The target was an IPExxxVDY family protein from Runella, possibly a single domain of it.

Target sequence: MEKLTILKNRYGDFCDSIIECLSYKLHYNNRIIEMTTLTRNIEFTDKNVYEIVKFRFTKIKEFKFYEEKGSVNYVVVLGGNFLKIENTYIFDFIPWGENLTTLGDIRKSDFYIICEEFDFEFKQYFDV

Starting minibinder: SGLLNDPSVSYREKHRVIRREAAPLYIRVKAEFLARLAAAGGSPSPESDDAFPLVLLKAHRAMLDELR

Here is the predicted structure of the unmutated complex.
């Protein structure tokens, strides 16, 4: 099954996810963005299961992160817009509107990543 | 109340309201979390740092319920 489909099946649109860490790393052969979220696993319908999700985005084409005065980017509000168009992934965490599919509309977002590859791993978060 | 379920309120306006509320929510939740920790005789630690994001997530979800 395609990786983005697996991600969406497990976490949906990441609505209400808390972004705990975001880092930019320059490697020998490409730029890497790493991100950690606290996110609900939607596959569990009988209880709330939370997971720490660690992303690694590689072969970065575009990256925007802008916090305007009076706003915060620590939470995915109303859900993200995650697409694959040809060989390119788009992760838009602050969509300008619903169901946007063009790059012009996606670039209106304050926080998006466009890349050719990504990976993710997870572990369950235990409430202390 | 009722903003998120109101079809006359645009996606942009719902999004703007929630984003504007999230900043003061963080401040309030942090203050309450630290006060409860101090009242229990504790201080900031790796365990309390690890617990805070879930507390914030639950508070954010409660705020959304109030906006529905």
């Amino acid at each position: 099954m395609e990786k983005l489909t697996i991600l969406k099946n497990r976490y949906g649109d990441f609505c209400d996810s808390i972004i705990e860490c975001l880092s930019y790393k320059l490697h020998y052969n490409n730029r890497i963005i790493e991100m950690t979220t606290l996110t609900r696993n939607i596959e569990f319908t009988d209880k709330n299961v939370y997971e720490i999700v660690k992303f690694r985005f590689t072969k970065i084409k575009e990256f925007k992160f802008y916090e305007e005065k009076g706003s915060v980017n620590y939470v995915v509000v109303l859900g993200g817009n995650f697409l694959k168009i040809e060989n390119t992934y788009i992760f838009d965490f602050i969509p300008w509107g619903e169901n946007l599919t063009t790059l012009g509309d996606i670039r209106k977002s304050d926080f998006y990543i466009i890349c050719e590859e990504f990976d993710f791993e997870f572990k369950q978060y235990f409430d202390v | 109340s009722g903003l998120l379920n109101d079809p006359s309120v645009s996606y942009r306006e719902k999004h703007r309201v929630i984003r504007r509320e999230a900043a003061p929510l963080y401040i309030r939740v942090k203050a309450e979390f630290l006060a409860r920790l101090a009242a229990a005789g504790g201080s900031p630690s790796p365990e309390s740092d690890d617990a805070f994001p879930l507390v914030l997530l639950k508070a954010h979800r409660a705020m959304l319920d109030e906006l529905r």

All structures and binding effects described here were computed, and none was measured.

## Mutant 1: H15L/A51I

In the binder's first helix, His15 packed against target Val77, Leu78 and Ile94; in its second, Ala51 only grazed target Tyr125. As a result of H15L/A51I, predicted affinity fell sharply. The model could not place the mutant with confidence, so no new contacts could be read and neither mutation could be singled out.

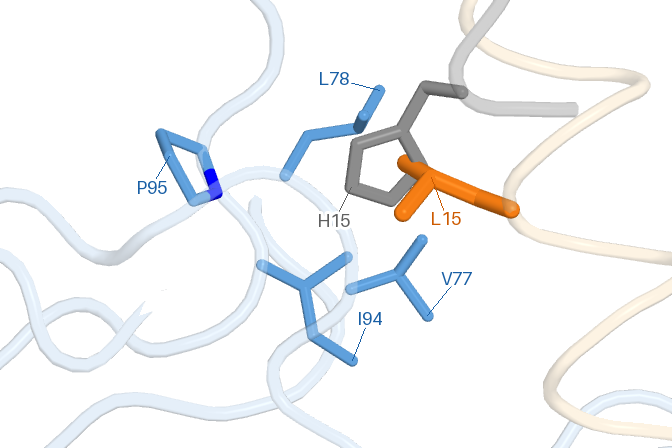
H15L near target Val77, Leu78, Ile94 and Pro95, with the old side chain gray, the new one orange and target residues blue. Only one of the repeated predictions is pictured each time, with dashes for its possible hydrogen bonds; the text counts only contacts that most of the models share.

## Mutant 2: Y11V/H15L

H15L was next paired with a mutation of binder Tyr11, which lay against target Leu78, Trp96, Gly97 and Glu98. With both mutations, the modelled complex was far less stable, and its arrangement was again uncertain. Valine may have been too short to span that loop, although the shared Leu15 was also a suspect.

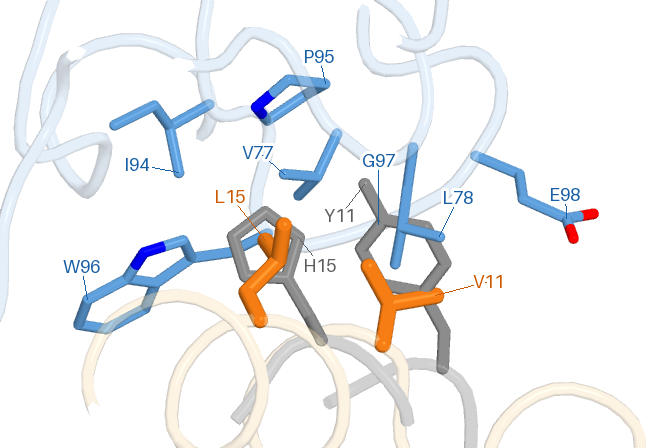
Y11V/H15L near target Val77, Leu78 and the Ile94–Glu98 loop.

## Mutant 3: Y26F/L57F

Binder Tyr26 rested on target Tyr74, and Leu57 on the target's strand residues Ile18, Leu38 and Tyr50. Predicted binding for this variant showed a large loss relative to the current lead, still the starting design. Both phenylalanines kept those partners, but binder His60 lost its hydrogen bond and packing with target Asp16. The bulkier Phe57 may have disturbed its neighbor one helical turn away.

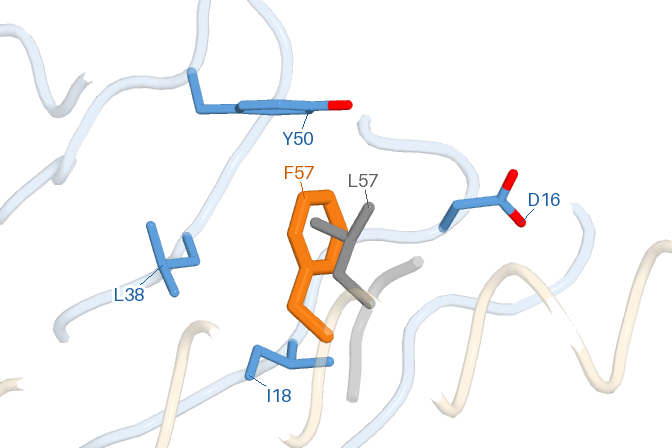
L57F among target Asp16, Ile18, Leu38 and Tyr50.

## Mutant 4: E47T/L54F

In the second helix, binder Glu47 brushed target Val128, while Leu54 packed against target Leu38, Tyr50 and Tyr125. These mutations lowered predicted affinity. Thr47 reached Tyr125, but Phe54 gave up Tyr50, and binder His60 again left target Asp16. An aromatic ring perhaps fitted this surface less well than leucine.

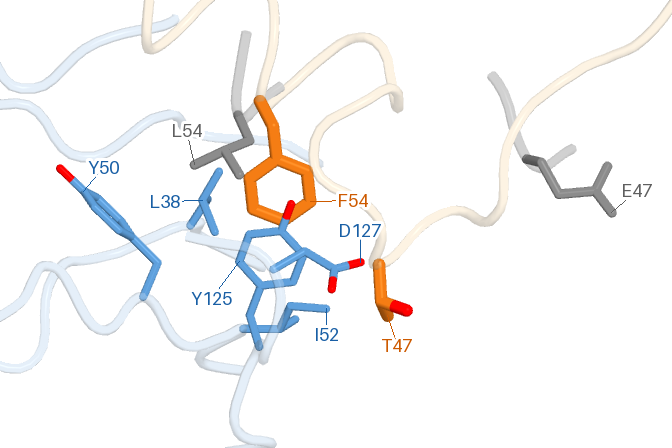
E47T/L54F beside target Leu38, Tyr50, Ile52, Tyr125 and Asp127.

## Mutant 5: H15Q/P53R

Binder His15 sat on target Val77, Leu78 and Ile94, and Pro53, in the second helix, touched target Glu20. Once the binder acquired H15Q/P53R, the complex was predicted to be more stable, and this mutant became the current lead.

Gln15 stayed on Ile94 and hydrogen-bonded to the backbone of target Pro95, which a leucine side chain cannot do. Arg53 formed a salt bridge with Glu20 and lay along target Leu38, Ile52 and Phe126. Arginine's long stem and charged tip suit a hydrophobic patch beside an acid, and removing proline may have steadied the helix. Either mutation could have supplied the gain.

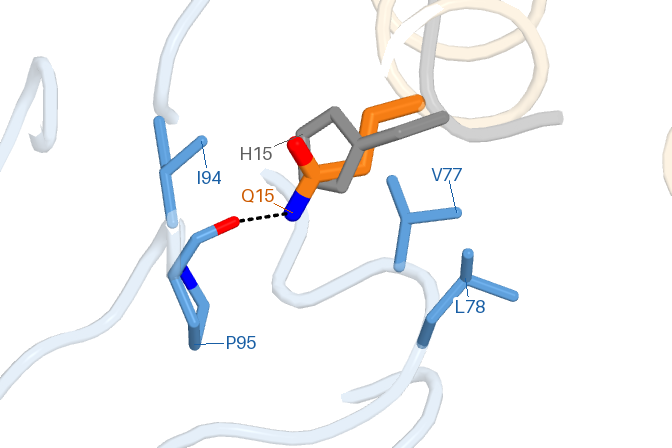
H15Q near target Val77, Leu78, Ile94 and Pro95.

## Mutant 6: R12W/D50V

Binder Arg12 packed on target Trp96, while Asp50 hydrogen-bonded to target Gln124 and touched Phe126. In predicted binding, the variant fell behind the current lead. Trp12 spread over target Ile94, Pro95, Trp96 and Asp110, but Val50 made no lasting contact and binder Arg53 lost its hydrophobic packing. Losses along the second helix apparently outweighed the added aromatic surface.

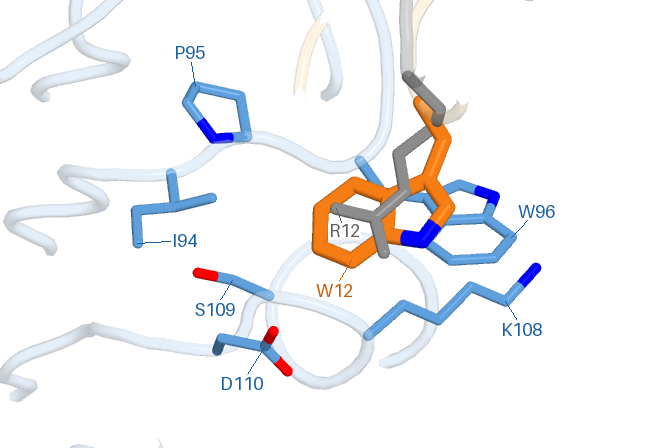
R12W beside target Ile94, Pro95, Trp96, Lys108, Ser109 and Asp110.

## Mutant 7: Y11H/R12D/L56Y

Binder Tyr11 and Arg12 both leaned on the target's Trp96 loop, and Leu56 packed on target Ile18. The mutations brought a steep drop in predicted affinity, and no reliable bound structure emerged. Asp12 could have been repelled by acidic target residues such as Asp110, but there were no contacts to test that idea against.

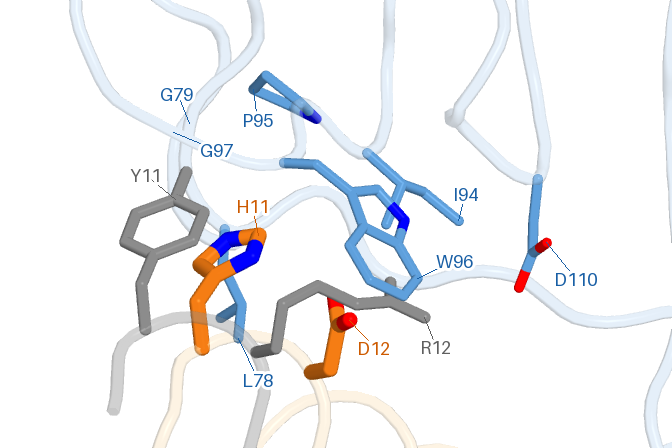
Y11H/R12D near target Leu78, Gly79, Ile94–Gly97 and Asp110.

## Mutant 8: Q15Y/D50A

Binder Gln15 touched target Ile94 and bonded to the Pro95 backbone; Asp50 engaged target Gln124 and Phe126. With Q15Y/D50A, the computed complex was much less stable. Tyr15 kept a bond to Pro95 and added target Leu78 and Trp96, while Ala50 made only a backbone bond to target Tyr125. The binder shifted, and its Arg19 lost contacts with target Val72 and Ile94. A hydrogen bond from position 15 was evidently not enough, and the ring may have been too large.

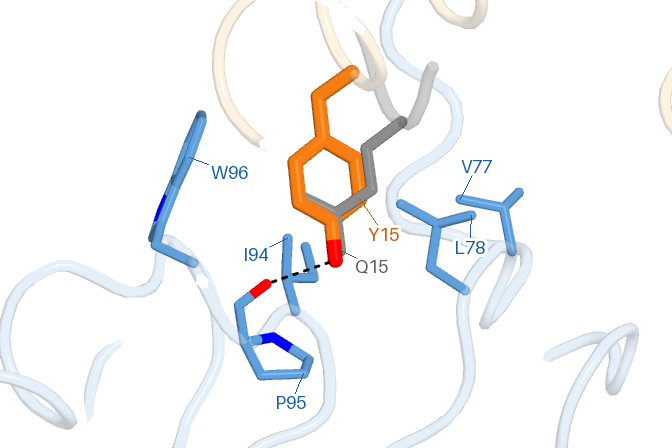
Q15Y among target Val77, Leu78, Ile94, Pro95 and Trp96.

## Mutant 9: Y11R/K58R

Binder Tyr11 covered target Leu78 and Trp96 through Glu98, whereas Lys58 scarcely reached target Val128. The predicted result was a gain in binding over the current lead, and both mutations were carried forward.

Arg11 hydrogen-bonded to the backbone of target Leu78, Gly79 and Pro95, packed on Leu78 and Gly97, and formed a salt bridge with Glu98. Arg58 bonded to the backbone of target Asp127 and packed on Val128. Both probably benefited from arginine's ability to donate hydrogen bonds to exposed carbonyls, though their contributions were not separated.

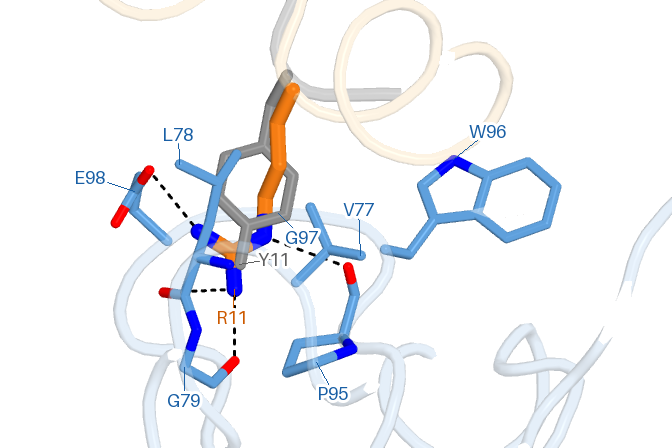
Y11R among target Val77–Gly79 and Pro95–Glu98.

## Mutant 10: R11Q/R19Q/D50E

Binder Arg11 bridged the target's Leu78 and Pro95 loops. Arg19 bonded to target Ser71, Val72 and Asn73 and paired with Asp110, and Asp50 bonded to target Gln124. As a result of these mutations, predicted affinity decreased greatly. The glutamines kept some hydrogen bonds but lost the salt bridges to target Glu98 and Asp110, while Glu50 traded Gln124 for a backbone bond to target Tyr125. Removing positive charge from an acidic site was a likely cause.

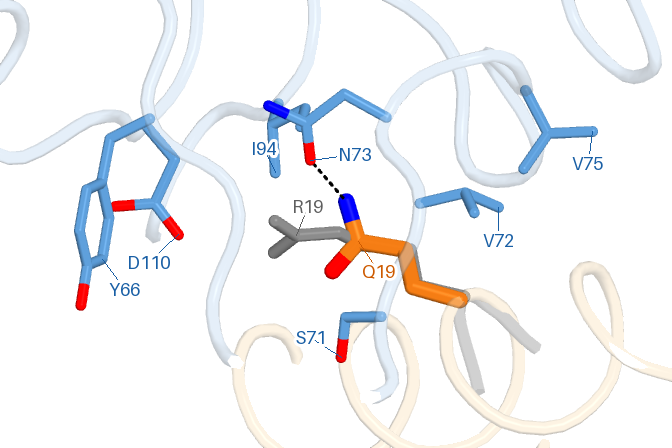
R19Q near target Tyr66, Ser71, Val72, Asn73, Val75, Ile94 and Asp110.

## Mutant 11: R53E/R68E

Binder Arg53 formed a salt bridge with target Glu20, as did the terminal Arg68 with target Asp16. With both charges reversed, the complex was predicted to be less stable. Glu53 sat close to the like-charged Glu20 and left target Leu38, Ile52 and Phe126; Glu68 found no steady partner. Repulsion and the lost ion pairs plausibly explained the decline.

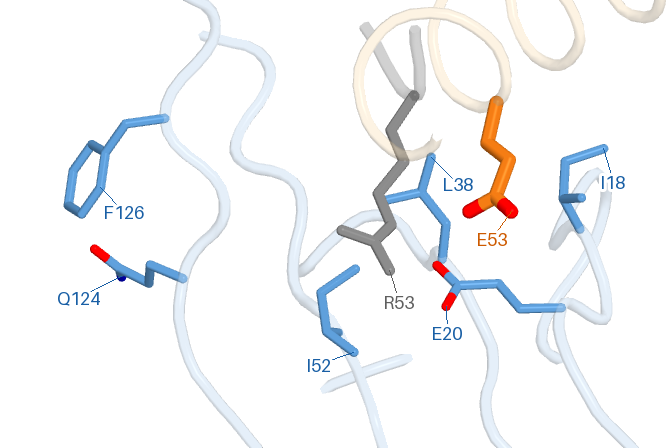
R53E near target Ile18, Glu20, Leu38, Ile52, Gln124 and Phe126.

## Mutant 12: R19I/R58F

Binder Arg19 held the target's Ser71–Asn73 loop and Asp110, and Arg58 bonded to the target's Asp127 backbone. Modelled binding was weaker than for the current lead. Ile19 merely touched Ser71, and Phe58 kept only the packing on target Val128. Neither side chain can donate a hydrogen bond, which suggested that these sites needed more than hydrophobic contact.

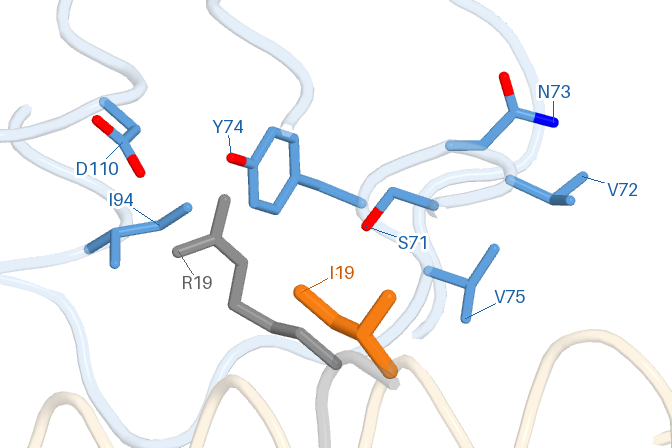
R19I beside target Ser71–Val75, Ile94 and Asp110.

## Mutant 13: R11Q/R53Q

Binder Arg11 and Arg53 paired with target Glu98 and Glu20, respectively. Replacing both with glutamine cut predicted affinity severely. The binder moved, leaving Gln11 on target Ile94 and Gln53 in only glancing contact with the target. New salt bridges, from binder Arg12 to target Asp110 and binder Arg16 to target Glu68, did not compensate. The original arginines probably helped hold the helices in position.

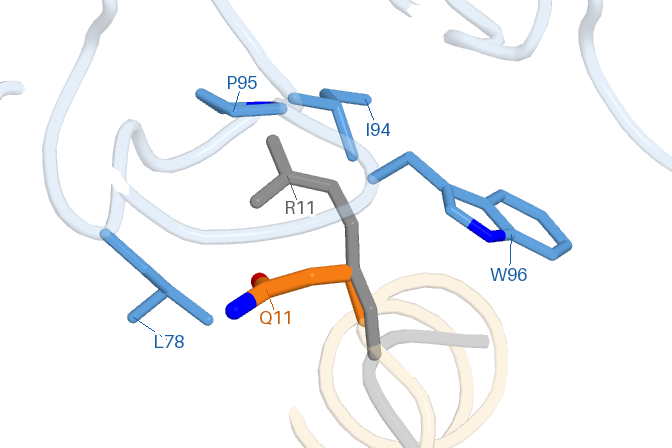
R11Q near target Leu78, Ile94, Pro95 and Trp96, with the old binder laid onto the new pose.

## Mutant 14: L54I/L57S

Binder Leu54 now packed on target Val128, and Leu57 on target Leu38, Tyr50 and Val128. The complex carrying L54I/L57S was computed to be far less stable. Ile54 moved to target Tyr125 and Phe126, Ser57 hydrogen-bonded to Tyr125, and binder Arg58 lost its bond to target Asp127. Small, polar serine likely left the hydrophobic patch poorly covered.

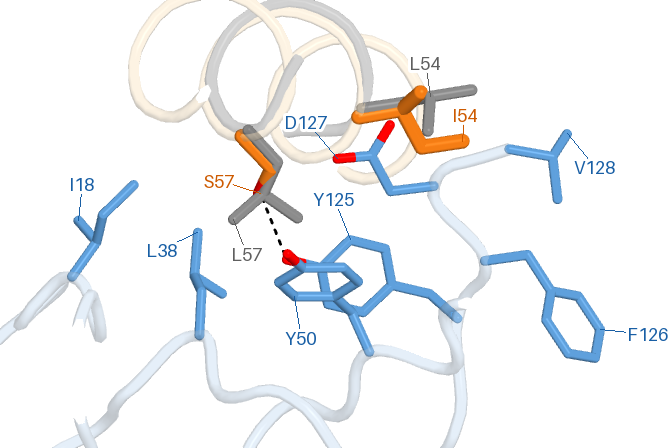
L54I/L57S near target Ile18, Leu38, Tyr50 and Tyr125–Val128.

## Mutant 15: A22F/L34Q/L67Y

Binder Ala22, in the first helix, touched target Val75 and made a backbone hydrogen bond to Tyr74. Binder Leu34 and Leu67 had no persistent target contacts. Predicted binding improved on the current lead, and all three mutations were kept.

Phe22 packed against target Ile18, Val72, Tyr74 and Val75, apparently filling hydrophobic space that alanine had left open, and binder His60 gained packing on target Asp16. Gln34 and Tyr67 stayed off the interface. Phe22 was therefore the most direct explanation, although it was never tested alone.

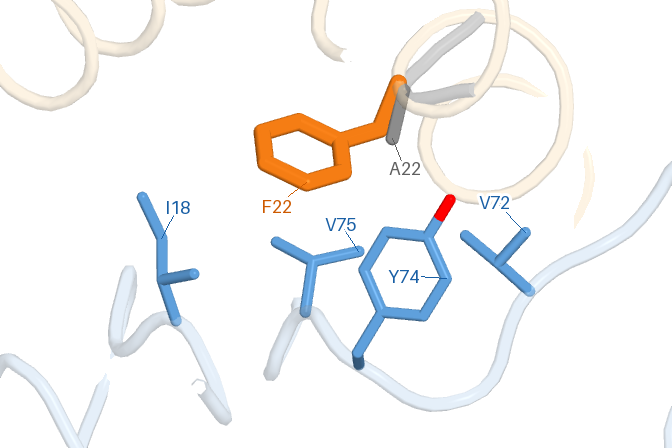
A22F among target Ile18, Val72, Tyr74 and Val75.

## Mutant 16: R12E/R20Y/L64K

Binder Arg12 touched target Trp96, and Leu64 touched target Asp16. Binder Arg20 paired with target Glu68 and bonded to the Lys69 backbone. Together the mutations caused a large fall in predicted affinity. Glu12 stayed on Trp96, Tyr20 replaced the salt bridge with a hydrogen bond, and Lys64 gained a salt bridge to Asp16. Binder Phe22, however, lost target Ile18 and Val72. That looser packing and a less positive first helix may both have contributed.

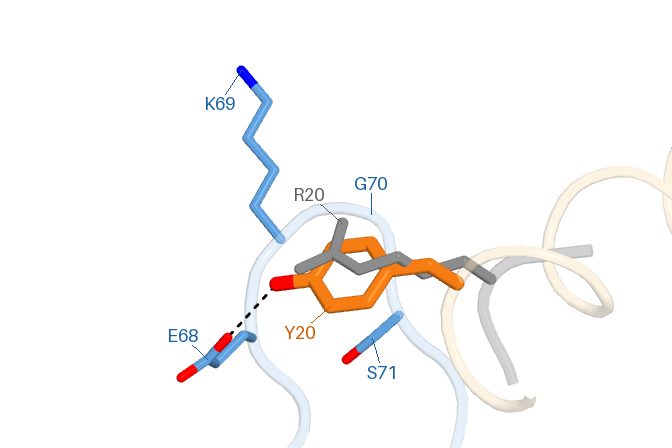
R20Y beside target Glu68, Lys69, Gly70 and Ser71.

## Mutant 17: L54F/H60E

Binder Leu54 packed on target Phe126 and Val128, and His60 on target Asp16, Ile18 and Val75. With L54F/H60E, the modelled complex was much less stable. The binder shifted, putting Phe54 on target Ile18, Leu38 and Tyr50 and Glu60 on target Val77. Glutamate may have been repelled by Asp16, and Phe54 had also featured in an earlier loss.

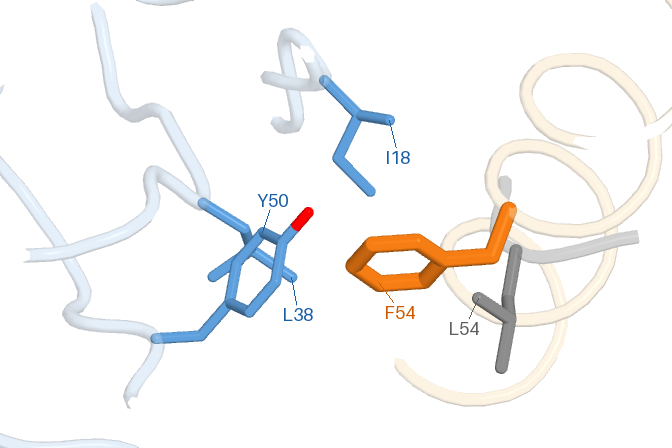
L54F near target Ile18, Leu38 and Tyr50, with the old binder laid onto the new pose.

## What the predictions favor

The best design was mutant 15, carrying Y11R/H15Q/A22F/L34Q/P53R/K58R/L67Y. Its interface was modelled with confidence, and it was predicted to bind far better than the starting design.

Final sequence: SGLLNDPSVSRREKQRVIRREFAPLYIRVKAEFQARLAAAGGSPSPESDDAFRLVLLRAHRAMLDEYR

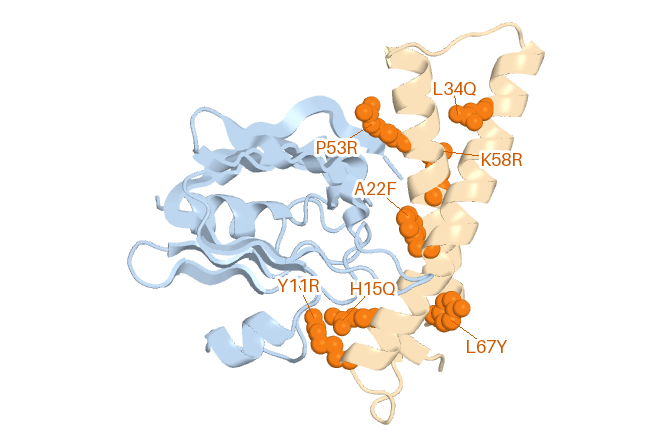
The final complex, with the target pale blue, the binder pale orange and side chains that differ from the start as orange spheres.

The predictions favored long, positive side chains facing the target's acids: binder Arg11 at Glu98, Arg19 at Asp110, Arg20 at Glu68, Arg53 at Glu20 and Arg68 at Asp16. They also favored hydrogen-bond donors for exposed target backbone, notably binder Arg11 and Gln15 at Pro95, Arg19 at Val72 and Arg58 at Asp127.

Hydrophobic contact was best supplied by binder Phe22 against the target's Val72–Val75 loop, and by binder Leu54 and Leu57 across target Leu38, Tyr50, Phe126 and Val128. Binder Asp50 and His60 appeared worth keeping.

Since every mutant combined mutations, the warnings apply to single positions only by inference. The predictions argued against neutralizing or reversing the binder's interface arginines, adding acids at binder positions 12 or 60, placing leucine or tyrosine at 15, and exchanging the leucines at 54 and 57 for phenylalanine or, at 57, for a small polar residue.